# Mutations in a minibinder against an Actinomycetes HIT domain-containing protein

The binder covered a largely nonpolar patch on a HIT domain-containing protein from Actinomycetes. A short helix near the target's amino terminus, the loop after it and a nearby strand formed the middle of this surface, flanked by another loop and a later helix.

Target sequence: MATVFTKIISGEFPGLFAWADDRCVVFASIDPITTGHLLVVPRDEVVSFTKADDNLLAHLMKVAAIIGRAQEKAFDAPRAGLIVAGFEVPHLHVHVMPIHSEGDLSFANAKRAESQELRVAVERVRGELRAQGHGANVPADVSAPGL

Starting binder sequence: SEEERREGEERKRENRVRLAFMIMRIELLGGYTPAEEAEIEALLAEAARILASDDLSEAAFDRFDELFDRLLEIMRVAKARQ

Predicted structure:
Amino acid sequence: MATVFTKIISGEFPGLFAWADDRCVVFASIDPITTGHLLVVPRDEVVSFTKADDNLLAHLMKVAAIIGRAQEKAFDAPRAGLIVAGFEVPHLHVHVMPIHSEGDLSFANAKRAESQELRVAVERVRGELRAQGHGANVPADVSAPGL
Amino acid sequence: SEEERREGEERKRENRVRLAFMIMRIELLGGYTPAEEAEIEALLAEAARILASDDLSEAAFDRFDELFDRLLEIMRVAKARQ
């Protein structure tokens, strides 16, 4: 059975996308911990990061770092933070977000955001990804995962 | 039975996910008439009430699906005007 994330990647569920490549997709969390919170998600339905092969893990971390650099610039944040947990969806996902303190990096801060707010935040990251030379991996349509 | 209760709770969790993404789809589309906006609000409020209740009856699940289908239809009509 396809996970929620596979349904987002396929277009069955809506998403707001910052990045796509042959191995992963990056899209907005609907419950952001901080403004600009994105999820780096492999196309393969790997249940947890401890079950992923090393090459996939390396790629996801590389993409997370690229996203994090864009988030830091877009939101004037001193750091990007990340979390890997995976209890609610059995599909590996790396949470990556701009943070101003360690206290920002907590699921206790997560709140459902209005969709236009999510769109604005994702568009800021998309613009920065293009400015930093990653335009080839930013989907032309924010609401579609295809390049 | 306990198994039926567990299955009903799982169906409810699945419907919460469906509703969350329906709300996102509704918000991103836009372009609704005031009458459509009022109906959407009423449909979402009833759907949320069903999901917040302890009611795990087939009638409750059927009602949720009716509300969901009506939301989809309102969206299709609104999209067609764009």

The 82-residue binder met the target mainly through its first helix, which reached from target Val4 past Pro14 and Ile30 to Ser115. Every structure and binding outcome described here was predicted by computer, and none was measured.

Trial 1. The first mutation was glycine in place of Arg25, a first-helix residue that had hydrogen-bonded to the backbone of target Glu12 and rested against Pro14. The variant came out far ahead of the start in the prediction and became the running best. Gly25 only grazed target Pro14, and the binder shifted: its Glu14 gained a hydrogen bond to the backbone of target Val4, and its Val17 met target Val89, while its Phe21 left target Val4, Phe13 and Pro14. Removing the long side chain probably let the helix settle into a better position.

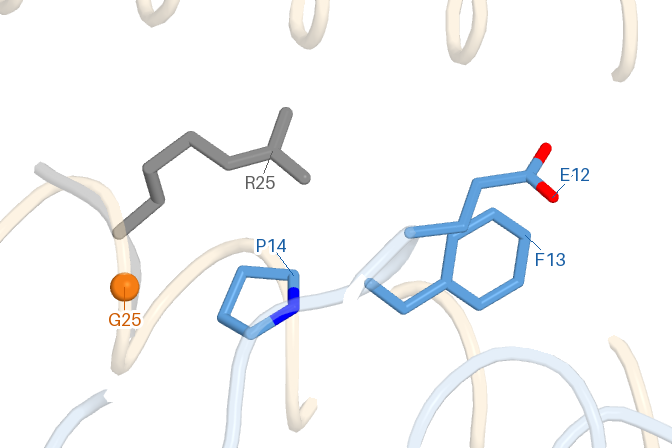
Glycine (orange) in place of binder Arg25 (gray), with target Glu12, Phe13 and Pro14 in blue. These views use one predicted model apiece and draw its polar contacts as dashes; the text follows the consensus of the predictions, so the two can differ.

Trial 2. Threonine in place of Met24 came with valine in place of Leu28, both in the first helix. The methionine had touched target Gly15, Leu16, Ile30 and Leu118, and the leucine target Leu16, Ser115 and Arg119. In the prediction, the pair fell behind the running best. Val28 kept the leucine's partners, but Thr24 reached only target Ser115. Lost nonpolar packing was a plausible cause, as was the poor fit of beta-branched residues in helices, though neither mutation was tested alone.

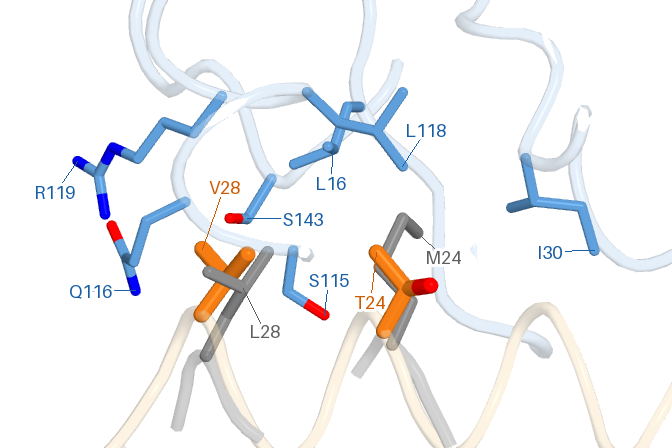
Threonine in place of Met24 and valine in place of Leu28, with target Leu16, Ile30, Ser115, Leu118 and Arg119.

Trial 3. Leucine went in place of Phe21, whose ring had projected from the first helix onto target Ile8, Phe27 and Ile30. This design came out behind in the prediction. Leu21 no longer reached target Phe27, and the contacts that binder Val17 made with target Val4 and Val89 also lapsed. The smaller side chain probably filled this hydrophobic site less well.

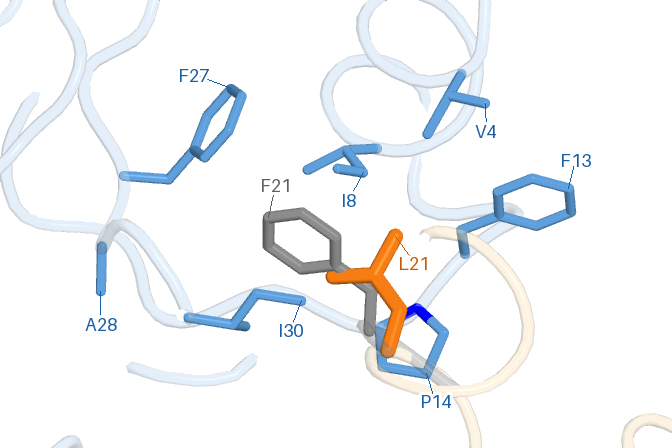
Leucine in place of Phe21, among target residues including Ile8, Phe27 and Ile30.

Trial 4. The binder received lysine in place of Glu27, which had hydrogen-bonded to target Ser115 from late in the first helix. The prediction put it far behind the running best. Lys27 merely brushed target Glu114 and Ser115. Glutamate can accept a hydrogen bond from serine, whereas a charged lysine cannot, which likely contributed to the drop.

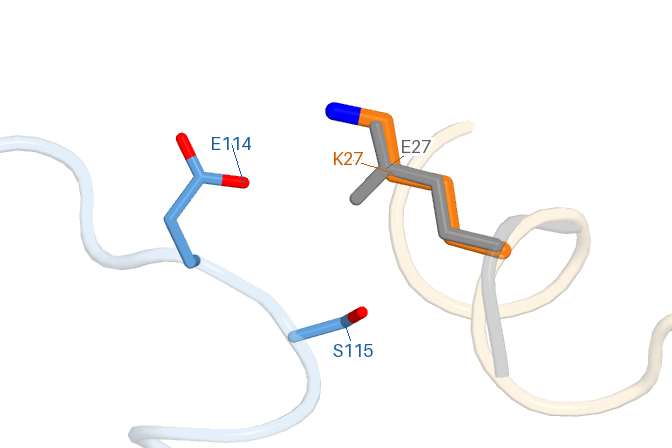
Lysine in place of Glu27, beside target Glu114 and Ser115.

Trial 5. In the third helix, methionine was put in place of Phe68, which had leaned on target Phe13. The variant came out ahead in the prediction, and Met68 joined Gly25 in the running best. Methionine kept the same partner, while binder Met22 gained contact with target Phe13 and binder Leu28 with target Gln116. Binder Arg18 also came near target Lys7, another positive charge. A flexible side chain may have fitted the target's ring more easily than a rigid one.

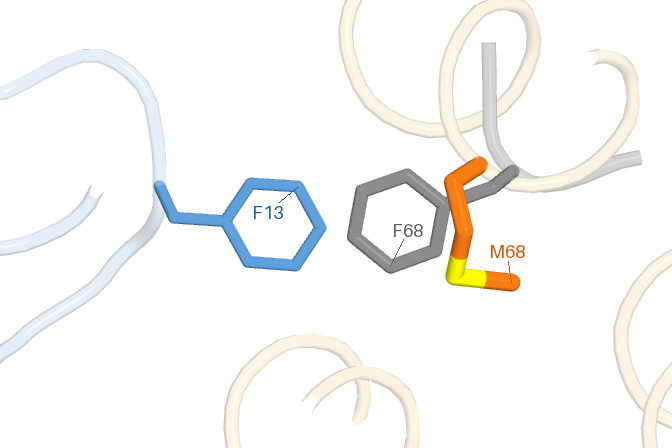
Methionine in place of Phe68, next to target Phe13.

Trial 6. Lysine was tried in place of Gly25, which had only skimmed target Pro14. The result lay far behind in the prediction. Lys25 pressed against that proline and the binder shifted, costing its Glu14 the backbone hydrogen bond with target Val4, and its Arg13 the one with target Phe87. Binder Phe21 regained the partners it had left in trial 1, suggesting that a long side chain forced the helix back toward its starting position.

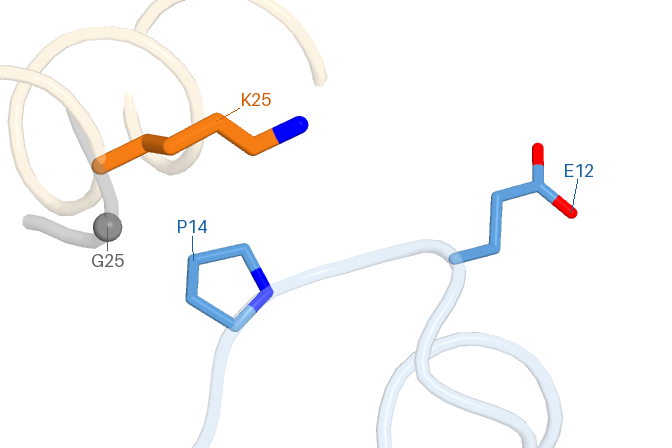
Lysine in place of Gly25, with target Glu12 and Pro14.

Trial 7. This trial put histidine in place of Leu72, a third-helix residue that had lain against target Glu12 and Phe13. It came out behind in the prediction. His72 hydrogen-bonded to the backbone of target Glu12 but lost touch with Phe13, and binder Arg13 lost its bond to target Phe87. The new polar contact apparently did not repay the loss of nonpolar packing on the ring.

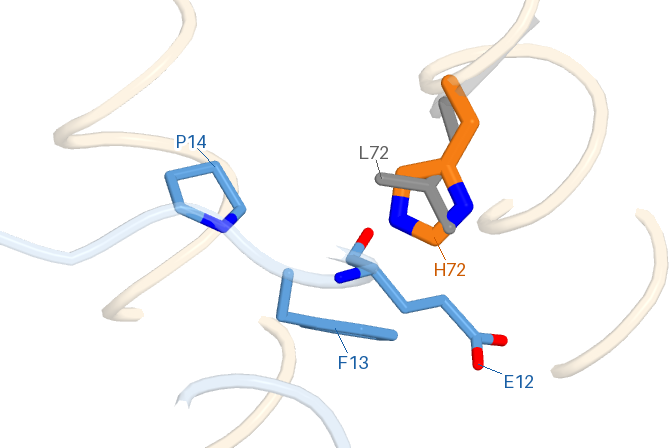
Histidine in place of Leu72, near target Glu12, Phe13 and Pro14.

Trial 8. Histidine in place of Arg18 was paired with serine in place of Glu27. The first-helix arginine had touched target Val4 and Phe13, close to Lys7, and the glutamate had bonded to target Ser115. Together they finished behind in the prediction. His18 kept the packing without the like-charge pairing, but Ser27 made no hydrogen bond, and binder Met68 left target Phe13. Serine may have been too short, although the two effects could not be separated.

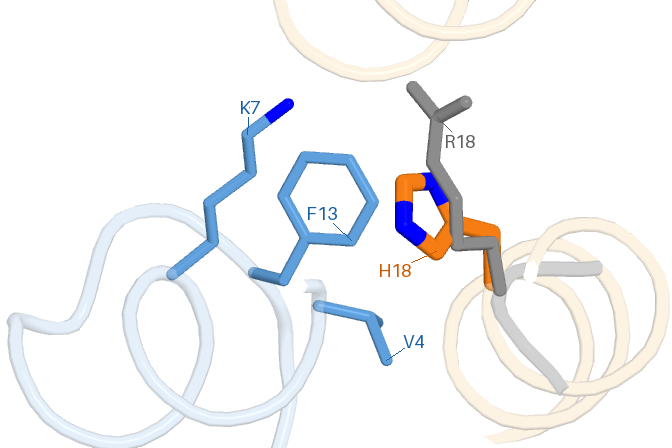
Histidine in place of Arg18, with target Val4, Lys7 and Phe13.

Trial 9. Next came tyrosine in place of Glu14, which had reached from the first helix to target Val4 and Val89 and bonded to the Val4 backbone. The prediction left it about level with the running best, so it was not kept. Tyr14 preserved those contacts and added target Pro90, while binder Arg13 lost its hydrogen bond and binder Met68 its packing. Gains and losses may have offset each other.

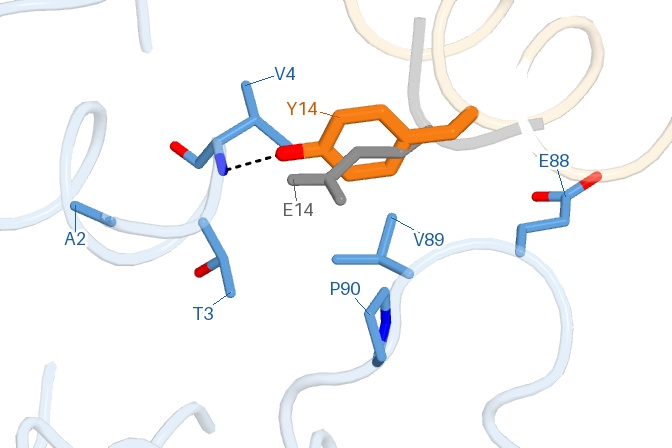
Tyrosine in place of Glu14, with target Val4, Glu88, Val89 and Pro90.

Trial 10. Histidine went in place of Glu10, a first-helix residue in only glancing contact with target Glu88. The variant came out neither ahead nor behind in the prediction, and Glu10 stayed. His10 found no lasting partner, as might be expected at the rim of the interface. The bond from binder Arg13 to target Phe87 again vanished without evident cost, suggesting that it contributed little.

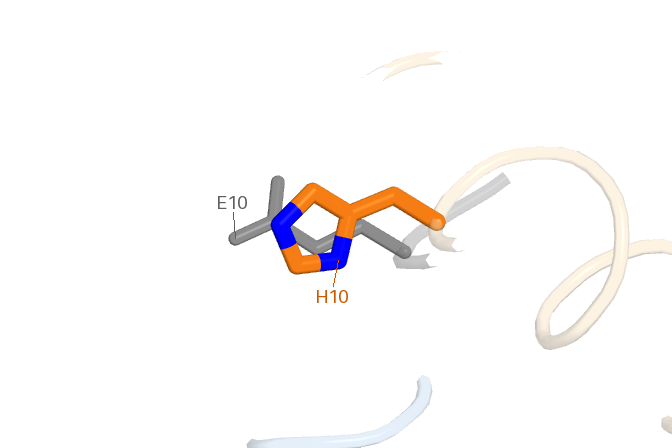
Histidine in place of Glu10, with no target residue near enough to be drawn.

Trial 11. Isoleucine in place of Ala20 accompanied arginine in place of Leu72. The first-helix alanine had touched target Ile30, and the leucine target Glu12 and Phe13. The prediction placed this combination behind. Ile20 added contact with target Arg112, and Arg72 kept the leucine's partners while bonding to the target Glu12 backbone. However, binder Met24 lost target Ile30 and Leu118. Extra bulk one helical turn away may have displaced the methionine, but either mutation could have been responsible.

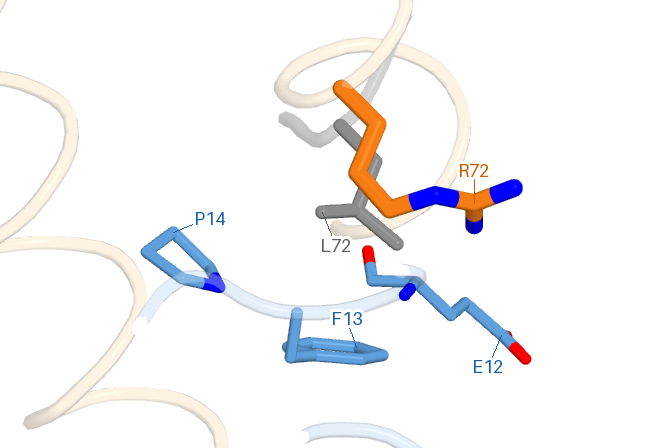
Arginine in place of Leu72, beside target Glu12, Phe13 and Pro14.

Trial 12. The first helix received leucine in place of Arg13 and leucine in place of Gly25. The arginine had bonded to the backbone of target Phe87, and the glycine had grazed target Pro14. This variant came out far behind in the prediction. The binder could not be placed reliably on the target, so contacts offered no explanation. Trials 1 and 6 made crowding at binder position 25 the likelier cause.

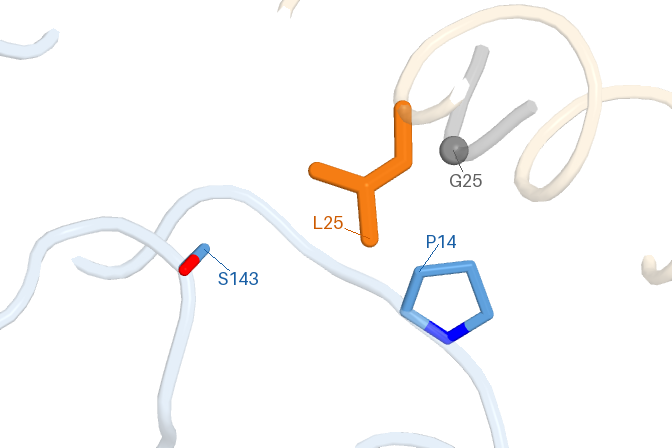
Leucine in place of Gly25, with target Pro14 and Ser143.

Trial 13. Valine in place of Phe21 was combined with tyrosine in place of Leu72. The phenylalanine had contacted target Ile8, Phe27 and Ile30, and the leucine target Glu12 and Phe13. In the prediction, the design ended up behind. Val21 exchanged target Phe27 for Pro14, while Tyr72 bonded to the backbone of target Gly11 and lost Phe13. Each gave up an aromatic partner, echoing trials 3 and 7, so both may have contributed.

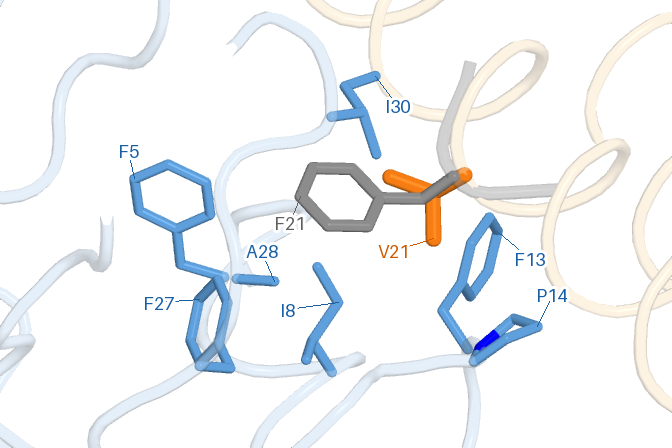
Valine in place of Phe21, with target Ile8, Pro14, Phe27 and Ile30.

Trial 14. Alanine in place of Arg18 came with glycine in place of Ala20. The arginine had lain against target Val4 and Phe13, near Lys7, and the original alanine against target Ile30. The pair came out ahead in the prediction, and both entered the running best. Ala18 kept the packing without a positive charge beside target Lys7, Gly20 only brushed target Ile30 and Arg112, and binder Glu14 gained target Thr3. Relief of charge repulsion was a reasonable explanation, though neither mutation could be credited alone.

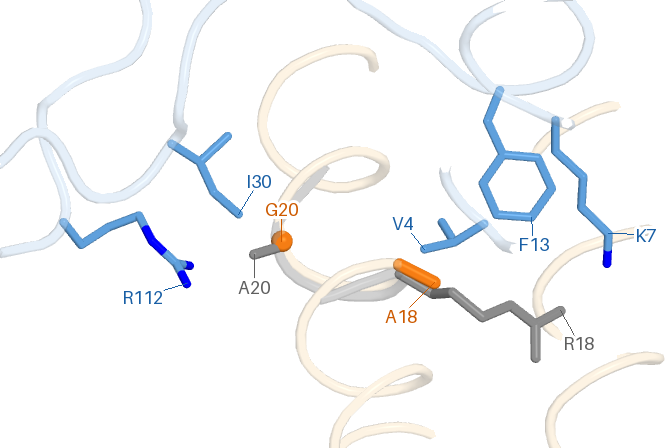
Alanine in place of Arg18 and glycine in place of Ala20, with target Val4, Lys7, Phe13, Ile30 and Arg112.

Trial 15. Histidine was put in place of Gly25, still in faint contact with target Pro14. It landed far behind the running best in the prediction. His25 touched target Pro14, Gly15 and Ser143 and bonded to the Gly15 backbone, while binder Met75 lost target Pro14. Despite its added contacts, the ring probably obstructed the close approach that glycine allowed.

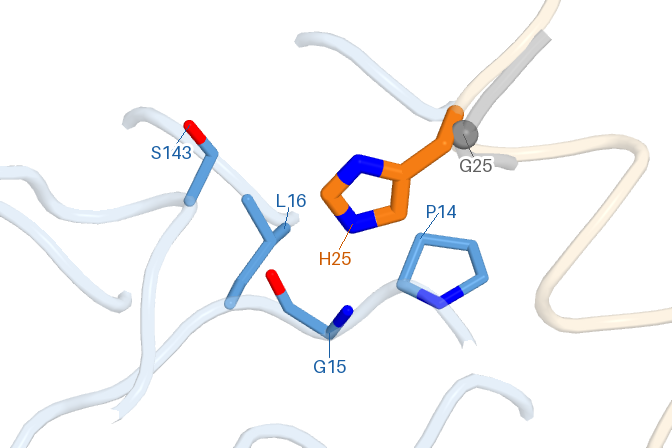
Histidine in place of Gly25, with target Pro14, Gly15, Leu16 and Ser143.

Trial 16. Phenylalanine in place of Gly25 was joined by glutamate in place of Met75. The glycine had skimmed target Pro14, and the third-helix methionine had rested on it. The prediction put the pair far behind. Phe25 lay against target Pro14 and Ser143, Glu75 made no stable contact, and binder Met22 left target Phe13. Bulk at position 25 was again a likely cause, possibly compounded by trading a nonpolar contact for a charge.

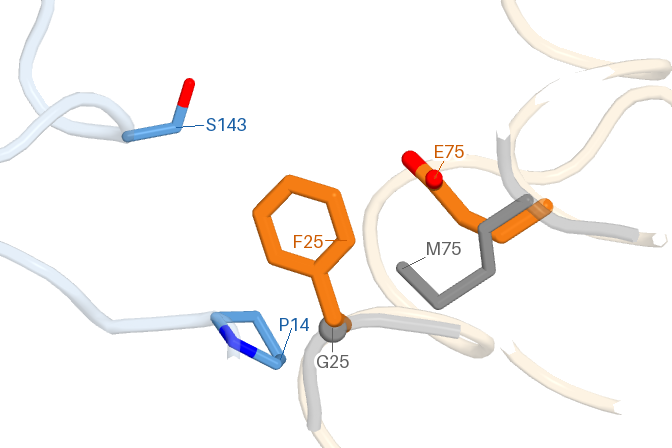
Phenylalanine in place of Gly25 and glutamate in place of Met75, with target Pro14 and Ser143.

Trial 17. Valine went in place of Met22, a first-helix residue that had touched target Phe13. The two designs came out about even in the prediction, and Met22 remained. Val22 lost that contact and scarcely reached target Pro14. The methionine was perhaps dispensable because other binder residues also covered the ring.

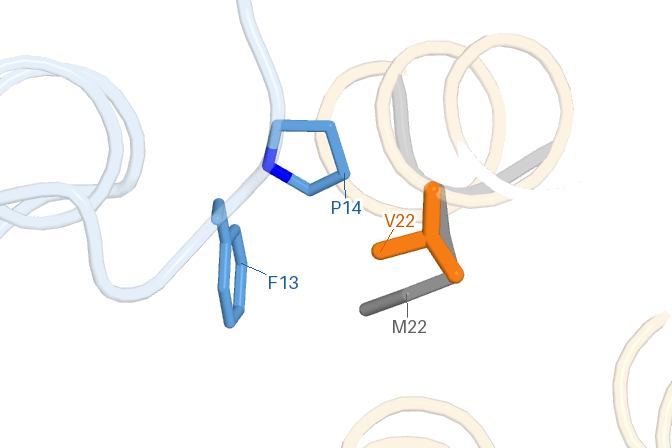
Valine in place of Met22, near target Phe13 and Pro14.

Trial 18. Glutamine was tried in place of Glu27, the hydrogen-bond partner of target Ser115. The prediction was essentially unchanged, and the running best kept its glutamate. Gln27 made the same bond. Set beside the lysine and serine variants, this suggested that a hydrogen-bond acceptor with enough reach mattered more than negative charge.

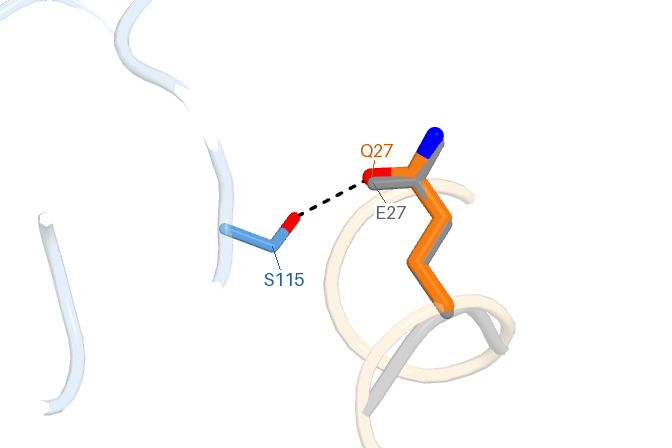
Glutamine in place of Glu27, beside target Ser115.

Trial 19. The binder received tyrosine in place of Phe21, which had nestled against target Ile8, Phe27 and Ile30. It came out roughly level in the prediction and was not carried forward. Tyr21 retained those partners and added a hydrogen bond to the backbone of target Ala28. The ring seemed to be what counted, and the bond may only have repaid the cost of taking a hydroxyl out of water.

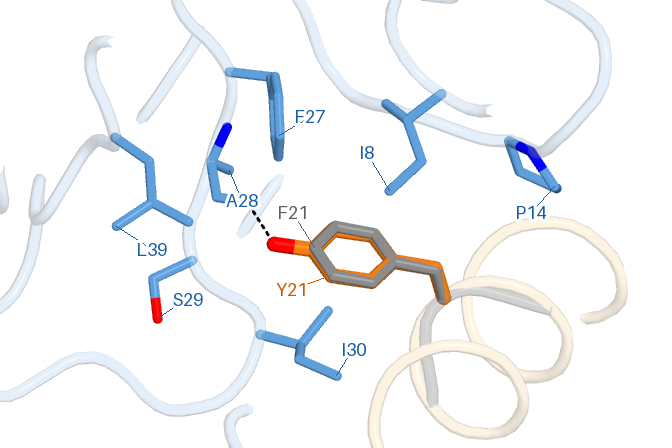
Tyrosine in place of Phe21, with target Ile8, Phe27, Ala28 and Ile30.

The best design overall was the one from trial 14, which came out far ahead of the start in the prediction. It carried alanine in place of Arg18, glycine in place of Ala20, glycine in place of Arg25 and methionine in place of Phe68, and its interface was modelled with confidence.

Final binder sequence: SEEERREGEERKRENRVALGFMIMGIELLGGYTPAEEAEIEALLAEAARILASDDLSEAAFDRFDELMDRLLEIMRVAKARQ

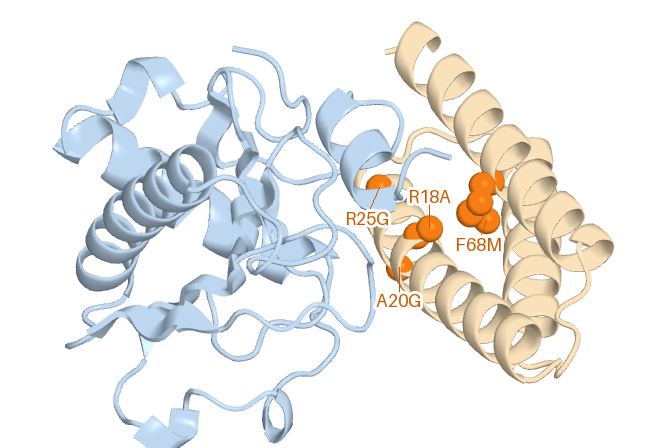
The whole final complex, with the target in pale blue, the binder in pale orange and the side chains that differ from the start as orange spheres.

Above all, the predictions favored glycine at binder position 25, opposite target Pro14. Every variant with a larger residue there was far behind, even when it made more contacts. Along the same helix, they favored an aromatic ring at position 21 against target Ile8, Phe27 and Ile30, and glutamate or glutamine at position 27 to bond with target Ser115. Long nonpolar side chains at binder positions 24 and 28, around target Leu16, were preferred, as were small neutral residues at 18 and 20, though both preferences rested on paired mutations. On the third helix, the favored residues were methionine at 68 and leucine at 72, both against target Phe13, with binder Met75 covering target Pro14.

Binder positions 10, 14 and 22 tolerated the replacements tried. The predictions argued against bulk at 25, a smaller aliphatic residue at 21, lysine at 27, trading packing for a backbone hydrogen bond at 72 and, more tentatively, a positive charge beside target Lys7.